# Engineering a minibinder against a TetR family regulator

The target was a TetR family transcriptional regulator from Pseudovibrio.

Target sequence: MLLRDKRAVKSRSALIEAGLAELPVNPTASLTEIAEIAGIGRATLYRHFASREALIEEILAVSFDDLVNALMPMENENLRGKKAMLRAVELMMPLANKLRFLSTFWVEGERVLSKDPRYAMMENETILAIEQAKQDGDIRKDMPTRWVMNTYDMLIFTAWDMNARGEASIEEVTRLLTTTFFEGVSPKS

Starting binder: MSAKEQLLDLAEKIQNALFLDDDPEKAIRYYQEMVELLKKHPEHADKFNKGVFYIFSAYDFYKRNQ

Predicted starting complex, target first:
Amino acid sequence: MLLRDKRAVKSRSALIEAGLAELPVNPTASLTEIAEIAGIGRATLYRHFASREALIEEILAVSFDDLVNALMPMENENLRGKKAMLRAVELMMPLANKLRFLSTFWVEGERVLSKDPRYAMMENETILAIEQAKQDGDIRKDMPTRWVMNTYDMLIFTAWDMNARGEASIEEVTRLLTTTFFEGVSPKS
Amino acid sequence: MSAKEQLLDLAEKIQNALFLDDDPEKAIRYYQEMVELLKKHPEHADKFNKGVFYIFSAYDFYKRNQ
């Protein structure tokens, strides 16, 4: 790789990282303000991104790709049902900043990422895992899968938000999520 | 315009009212329009109820970090 090519990759990555960190806490930040945070000059900025919208779309694409890649180890683990659901939570929870960006720019994400076949695949894999957990006796068969999926999604968000606020570690919020989901909040009977 | 596209346009108006205008009352008015449209298109309710929740939660996070 030529030295110039390494500099271009570094500059693009620096802009993406700066935008990922800044835009959720300063949604009105301009493209040039992001470049200043990244230490990137204006000419270099515009070679990579023509607009603020283009930068946001790229951060969404990179963040989603990172999420998909974080889950890739599961392809070789032959997990099903409850074990697959627990493993996915474990792998996703360290990606809190990317989940924050995806929620902040949910509309843009829905328009851009819904065209990626991996978007639908992730939902379908979650549905499959829930159905398998019902077959295995880990989830009640009499609860609608849609309800179970919504509950799972909202508990993941709750755990992630608690961690992002510094209230508990990734390990602790993962434990709280999994205990609440599979056992509930009541003391043992 | 399809129902899904109308719902996405309303979600965008909610998002802009919150993040660009800092006007949650305006966002709530657009949300009320969305609720009425979702009654006619219940097949979209799960997606858009979650989406709106994520948008408002992101706004709450933004406001707490000012």
């Amino acid at each position: 790789m030529l030295l110039r090519d390494k500099r271009a990759v570094k500059s693009r990555s620096a802009l993406i990282e700066a935008g990922l960190a800044e835009l959720p806490v300063n949604p009105t930040a301009s493209l040039t303000e992001i470049a200043e945070i990244a230490g990137i000059g204006r000419a270099t900025l515009y070679r990579h991104f023509a607009s603020r919208e283009a930068l946001i779309e790229e951060i969404l694409a990179v963040s989603f790709d990172d999420l998909v890649n974080a889950l890739m180890p599961m392809e070789n683990e032959n997990l099903r049902g409850k074990k697959a659901m627990l493993r996915a939570v474990e792998l996703m929870m360290p990606l809190a900043n990317k989940l924050r960006f995806l929620s902040t720019f949910w509309v843009e994400g829905e328009r851009v990422l819904s065209k990626d076949p991996r978007y639908a695949m992730m939902e379908n894999e979650t549905i499959l895992a829930i159905e398998q957990a019902k077959q295995d006796g880990d989830i009640r068969k009499d609860m609608p899968t849609r309800w179970v999926m919504n509950t799972y999604d909202m508990l993941i968000f709750t755990a992630w938000d608690m961690n992002a606020r510094g209230e508990a570690s990734i390990e602790e919020v993962t434990r709280l999520l999994t205990t609440t989901f599979f056992e509930g909040v009541s003391p043992k009977s | 315009m399809s129902a899904k596209e109308q719902l996405l346009d309303l979600a965008e108006k909610i998002q802009n009212a919150l993040f660009l205008d800092d006007d949650p009352e305006k966002a709530i008015r657009y949300y009320q329009e969305m609720v009425e449209l979702l009654k006619k298109h219940p097949e979209h309710a799960d997606k858009f109820n979650k989406g709106v929740f994520y948008i408002f939660s992101a706004y709450d996070f933004y406001k707490r970090n000012q």

Every structure and effect on binding described here came from computation, not experiment.

## The contact faces of helices 1 and 3

Design 1 changed binder Lys4 to Tyr in helix 1 and Ser57 to His in helix 3. Lys4 had no consistent partner, while Ser57 lay against target Phe157. With both mutations in place, predicted affinity was higher, and this became the current lead. His57 kept the Phe157 contact, and Tyr4 hydrogen-bonded to target Glu110. Either the new bond or a ring beside Phe157 may have helped.

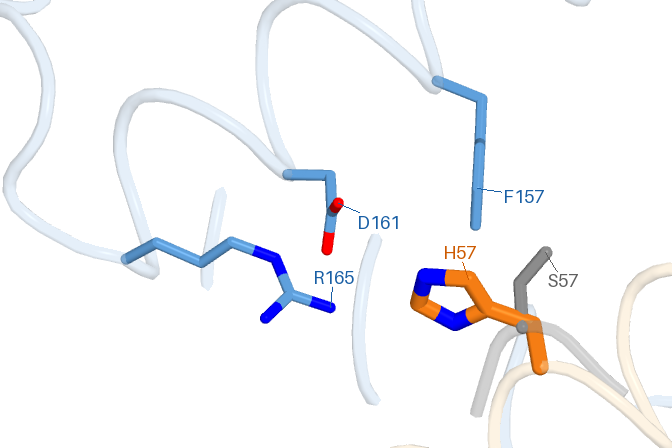
Ser57 to His beside target Phe157, Asp161 and Arg165, with the old side chain gray, the new one orange and target residues blue. The close-ups each come from a single predicted structure, whose polar contacts are dashed; the text goes by what most predictions agree on, which may be fewer bonds.

Design 2 changed Lys50 to Glu and Gly51 to Ser in helix 3. Lys50 had formed a salt bridge with target Asp153, and Gly51 had grazed target Trp106. This binder was predicted to engage far less tightly than the current lead and was set aside. It had no reliable placement. Glutamate probably repelled Asp153, and serine may have crowded Trp106.

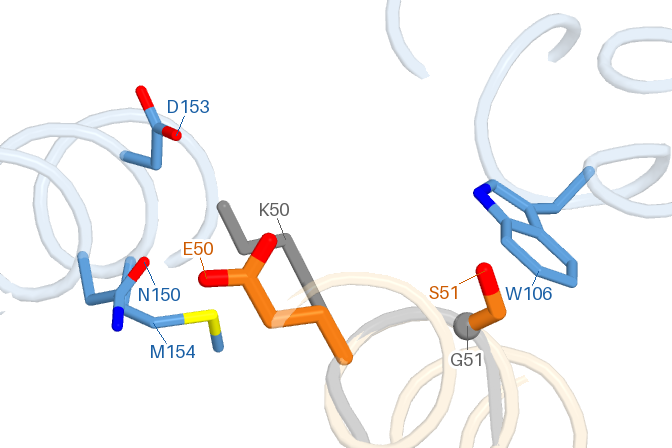
Lys50 to Glu and Gly51 to Ser, overlaid on the earlier pose near target Trp106 and Asp153.

Design 3 changed Lys47 to Arg and Tyr62 to Lys, both in helix 3. Lys47 had touched target Trp106 and paired with Glu110; Tyr62 had met the target loop at Asn26, Pro27 and Thr28. The mutations appeared beneficial to predicted binding and were carried forward. Arg47 bridged target Glu110 and Glu123, while Lys62 rested against Pro27 and Thr28. Arginine's broad charged group can serve two carboxylates, a plausible source of the gain.

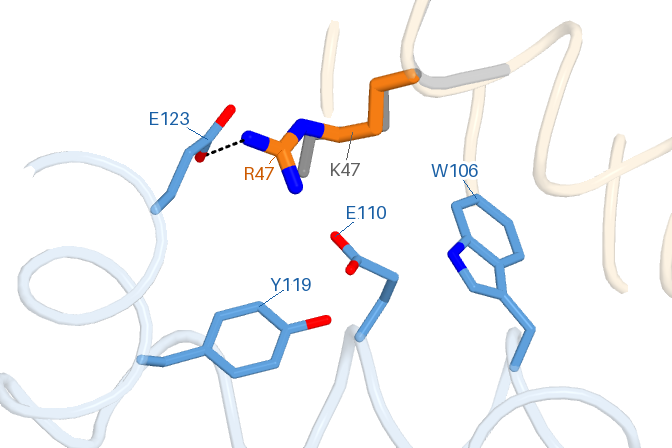
Lys47 to Arg among target Trp106, Glu110, Tyr119 and Glu123.

## Around target Trp106 to Arg111

Design 4 changed Glu12 to Phe in helix 1 and Lys62 to Trp. Glu12 had touched target Val107 and paired with Arg111; Lys62 had lain on the target loop. The pair was expected to weaken the complex greatly and was dropped. Both rings found contacts, but binder Asp9 and position 12 lost their salt bridges to Arg111, and binder Leu8 left target Trp106 and Val107. Aromatic packing apparently could not repay those losses.

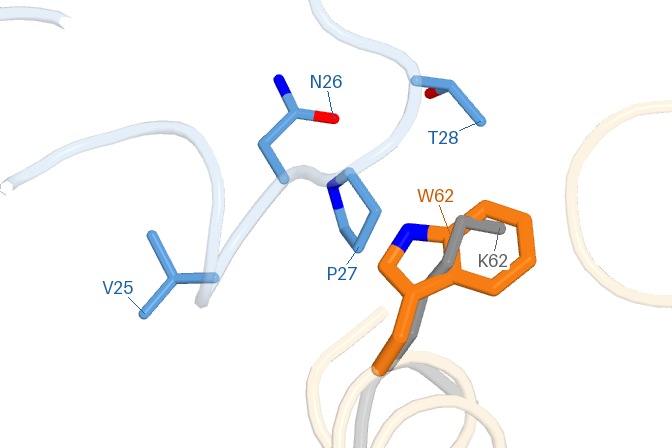
Lys62 to Trp beside target Val25, Asn26, Pro27 and Thr28.

Design 5 changed Tyr4 to Gln and Ala11 to Arg. Tyr4 had bonded to target Glu110, and Ala11 had brushed target Trp106 and Val107. The mutations were expected to lower affinity sharply and were rejected. No dependable pose emerged. Glutamine may have missed Glu110, or arginine may have been too large for alanine's space.

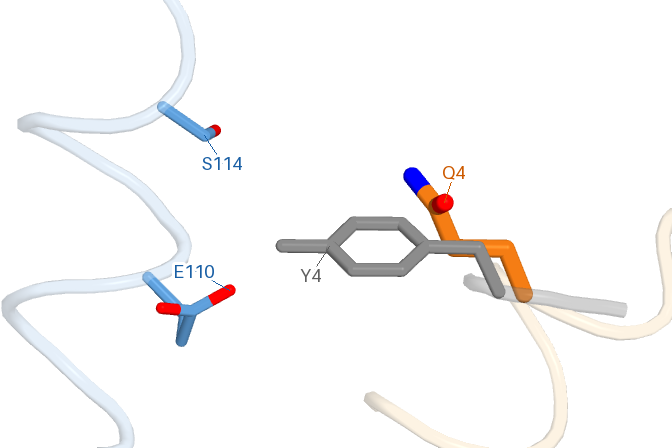
Tyr4 to Gln, overlaid on the earlier pose near target Glu110 and Ser114.

Design 6 changed Asp9 to Tyr and Gln15 to Leu. Asp9 had paired with target Arg111; Gln15 had touched target Val107 and hydrogen-bonded to Glu108. Once both were introduced, predicted affinity was much lower, so the current lead stood. The binder adopted a different pose in which neither new residue held a steady contact, suggesting that the polar pairings had helped position helix 1.

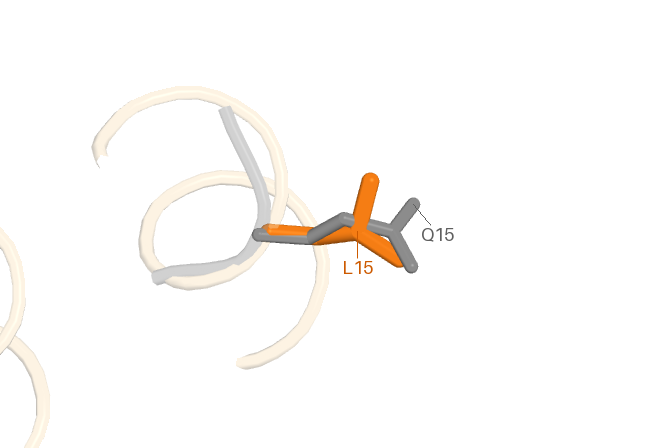
Gln15 to Leu, with the earlier binder laid onto this design's pose.

Design 7 changed Asp9 to Glu and Arg47 to Thr. Asp9 had bridged to target Arg111, and Arg47 to target Glu110 and Glu123. The modelled binder held the target far less tightly than the current lead and was discarded. Glu9 had no stable partner, and Thr47 touched only target Trp106. The lost salt bridges probably outweighed contacts gained elsewhere.

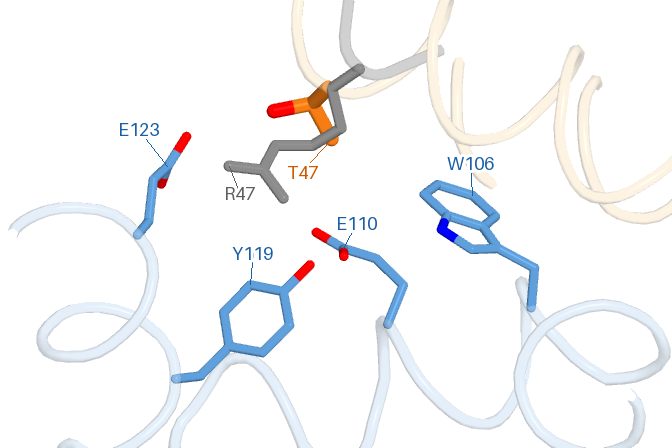
Arg47 to Thr among target Trp106, Glu110, Tyr119 and Glu123.

Design 8 changed Glu12 to Asp and Phe48 to Ile. Glu12 had reached target Val107 and Arg111, while Phe48, in helix 3, had leaned on target Trp106. The combination appeared highly detrimental to predicted binding and was not kept. The binder could not be placed with confidence. Although charge and hydrophobicity were conserved, a shorter acid or a missing ring may have spoiled the fit.

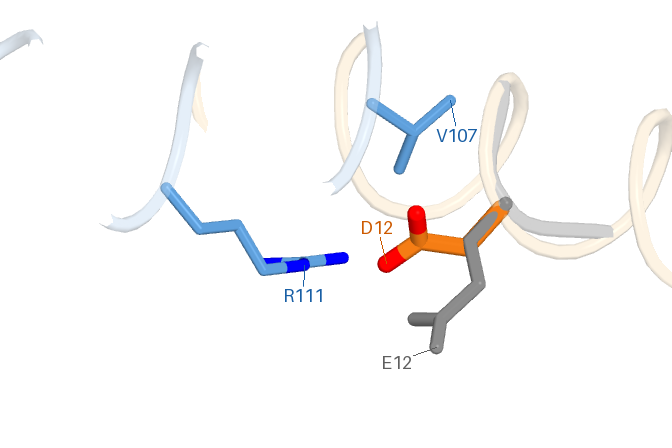
Glu12 to Asp, overlaid on the earlier pose near target Val107 and Arg111.

## Along helix 3

Design 9 changed His57 to Ile and Phe61 to Glu. In the current lead, His57 touched target Phe157 and hydrogen-bonded to Asp161, while Phe61 contacted target Val25, Arg100 and Arg165. The mutations were expected to weaken the complex substantially and were dropped. Ile57 retained only Phe157, and Glu61 formed a salt bridge with Arg100. That bridge seemingly did not offset the lost hydrogen bond and nonpolar packing.

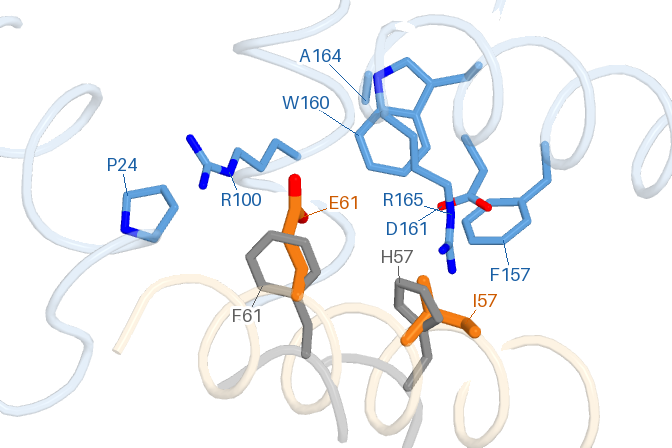
His57 to Ile and Phe61 to Glu near target Arg100, Phe157, Asp161 and Arg165.

Design 10 changed Arg47 to Glu and Lys62 to Gln. Arg47 had paired with target Glu110 and Glu123, and Lys62 had touched target Pro27 and Thr28. Affinity was expected to fall steeply, leaving the current lead in place. No convincing complex was obtained. Repulsion between Glu47 and the target glutamates was a likely cause, though Gln62 was not tested separately.

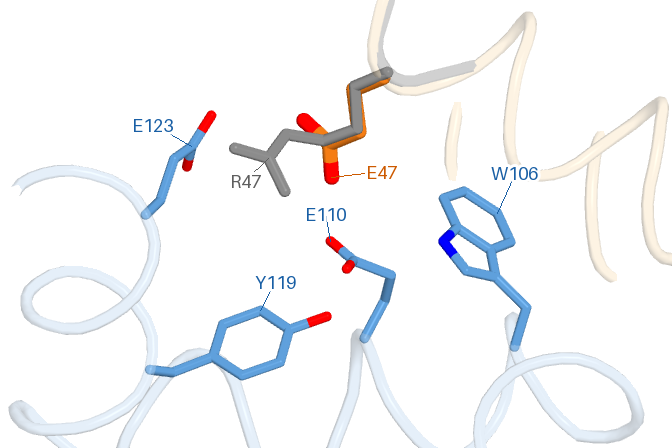
Arg47 to Glu, overlaid on the earlier pose near target Glu110 and Glu123.

Design 11 changed Ile55 to Leu and Phe61 to Gln. Ile55 had rested on target Val107, and Phe61 on target Val25, Arg100 and Arg165. With these mutations, computed affinity was far lower, and neither was retained. The pose was uncertain. Altered branching at 55 or a polar amide at 61 could have disturbed hydrophobic packing.

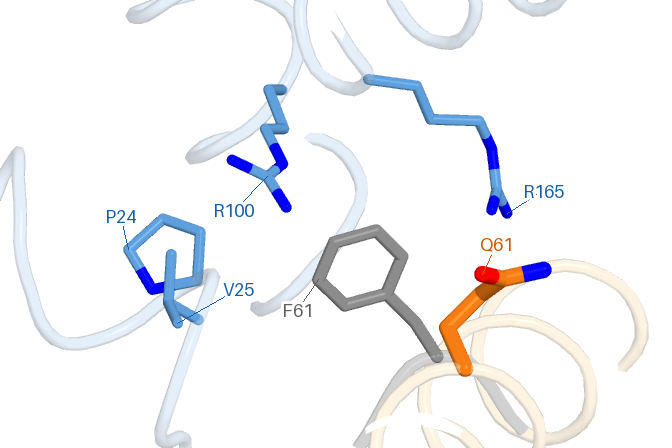
Phe61 to Gln, overlaid on the earlier pose near target Val25, Arg100 and Arg165.

## Helix 1 and its neighbors

Design 12 changed Tyr4 to Leu and Phe48 to Tyr. The original residues had met target Glu110 and Trp106, respectively. This binder was predicted to engage much less tightly than the current lead and was set aside. Its position remained unresolved. Leucine's side chain cannot hydrogen-bond, and the added hydroxyl at 48 may have been awkward to bury.

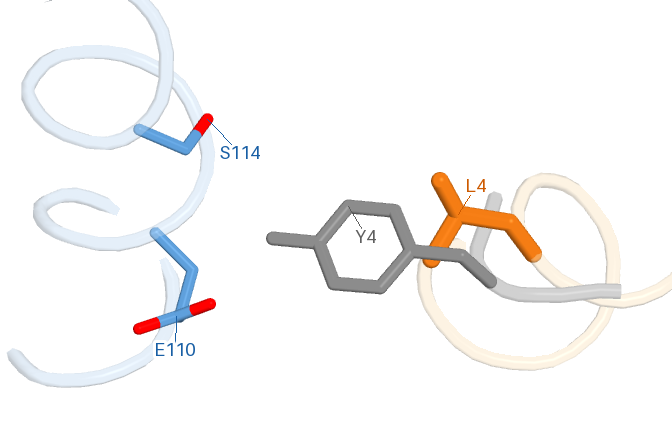
Tyr4 to Leu, overlaid on the earlier pose near target Glu110 and Ser114.

Design 13 changed Glu12 to Asp and Gln15 to His. Both had touched target Val107, with Glu12 also pairing with target Arg111 and Gln15 with target Glu108. The mutations appeared very damaging to modelled binding and were rejected. As with the earlier Asp12 design, no trustworthy pose resulted. This hinted that reach mattered at 12, although a second mutation was present each time.

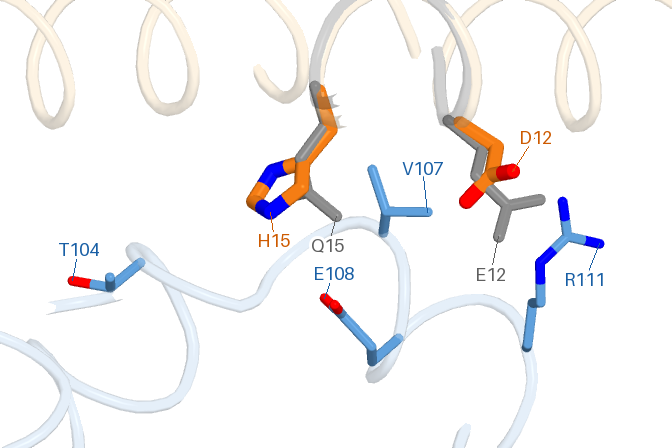
Glu12 to Asp and Gln15 to His, overlaid on the earlier pose near target Val107, Glu108 and Arg111.

## The target's aromatic residues and Pro27 loop

Design 14 changed Gly51 to Leu and His57 to Phe. Gly51 had skimmed target Trp106, and His57 had engaged target Phe157 and Asp161. The complex was expected to be much weaker, and the current lead stood. No reliable arrangement was found. Leucine may have collided with Trp106, while phenylalanine offered no hydrogen bond to Asp161.

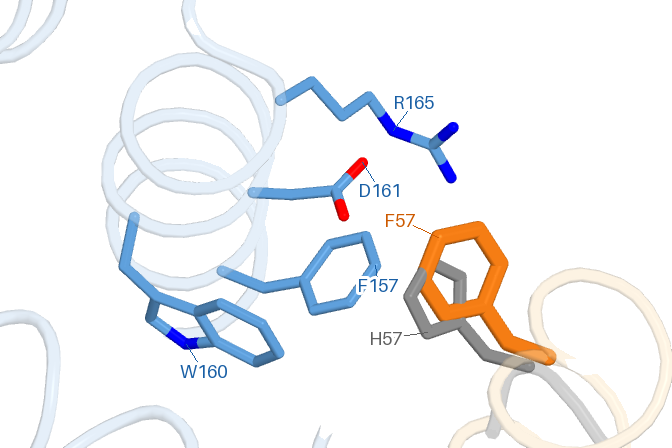
His57 to Phe, overlaid on the earlier pose near target Phe157, Trp160 and Asp161.

Design 15 changed Gly51 to Val and Arg64 to Trp. Gly51 had sat at the edge of target Trp106, and Arg64 near the like-charged target Arg165. The pair was expected to reduce affinity greatly and was discarded. Despite the removal of a possible repulsion, the binder had no credible placement. Every replacement of Gly51 had ended this way, suggesting little room there, though none was made alone.

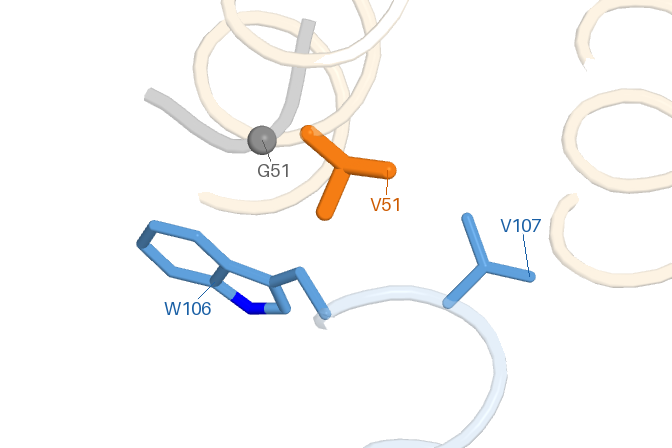
Gly51 to Val beside target Trp106 and Val107.

Design 16 changed Phe19 to Leu in helix 1 and Phe61 to Val. Phe19 had lain against target Pro27 and Thr28, and Phe61 against target Val25, Arg100 and Arg165. With both in the sequence, predicted affinity was higher, and this became the current lead. Leu19 only brushed the loop, and Val61 kept just Val25. However, binder His57 gained target Trp160, and binder Asn65 hydrogen-bonded to the Val25 backbone. Smaller nonpolar side chains may have let helix 3 settle more snugly.

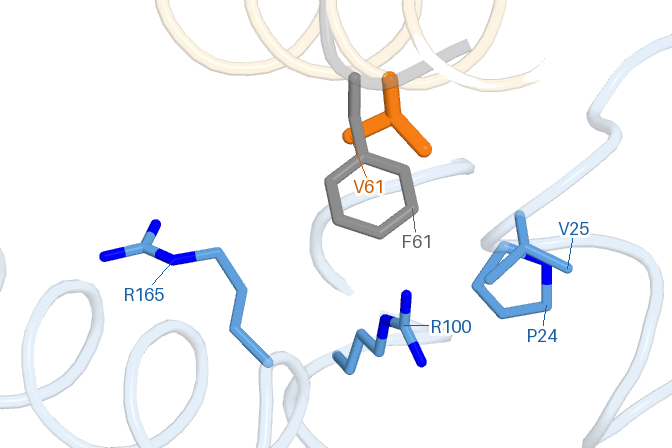
Phe61 to Val among target Pro24, Val25, Arg100 and Arg165.

## The interface as a whole

Design 16 was the best overall, with a confidently modelled interface and far better predicted binding than the start. It carried Lys4 to Tyr, Phe19 to Leu, Lys47 to Arg, Ser57 to His, Phe61 to Val and Tyr62 to Lys.

Final binder: MSAYEQLLDLAEKIQNALLLDDDPEKAIRYYQEMVELLKKHPEHADRFNKGVFYIFHAYDVKKRNQ

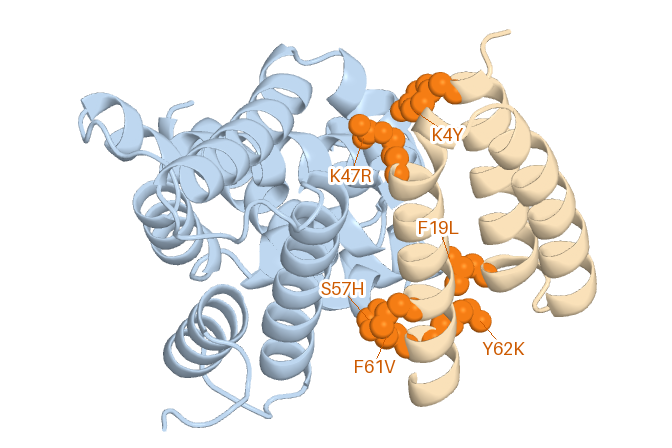
The final complex, with the target pale blue, the binder pale orange and side chains that differ from the start as orange spheres.

The predictions favored a nonpolar center, with binder Leu8, Phe48, Tyr54 and Ile55 covering target Trp106 and Val107, and binder Phe53 meeting target Met154 and Phe157. Around it they favored complementary charges: binder Asp9 and Glu12 for target Arg111, Asp46 for target Arg146, Arg47 for target Glu110 and Glu123, and Lys50 for target Asp153. Hydrogen-bonding side chains suited binder positions 4, 15 and 57, and a compact hydrophobic one suited 61.

Because mutations came in pairs, these individual preferences remained inferences. Within that limit, the predictions argued against reversing the charge at binder position 47 or 50, shortening Glu12, replacing Phe48, enlarging Gly51, making 61 polar, or trading established polar pairings for hydrophobic bulk.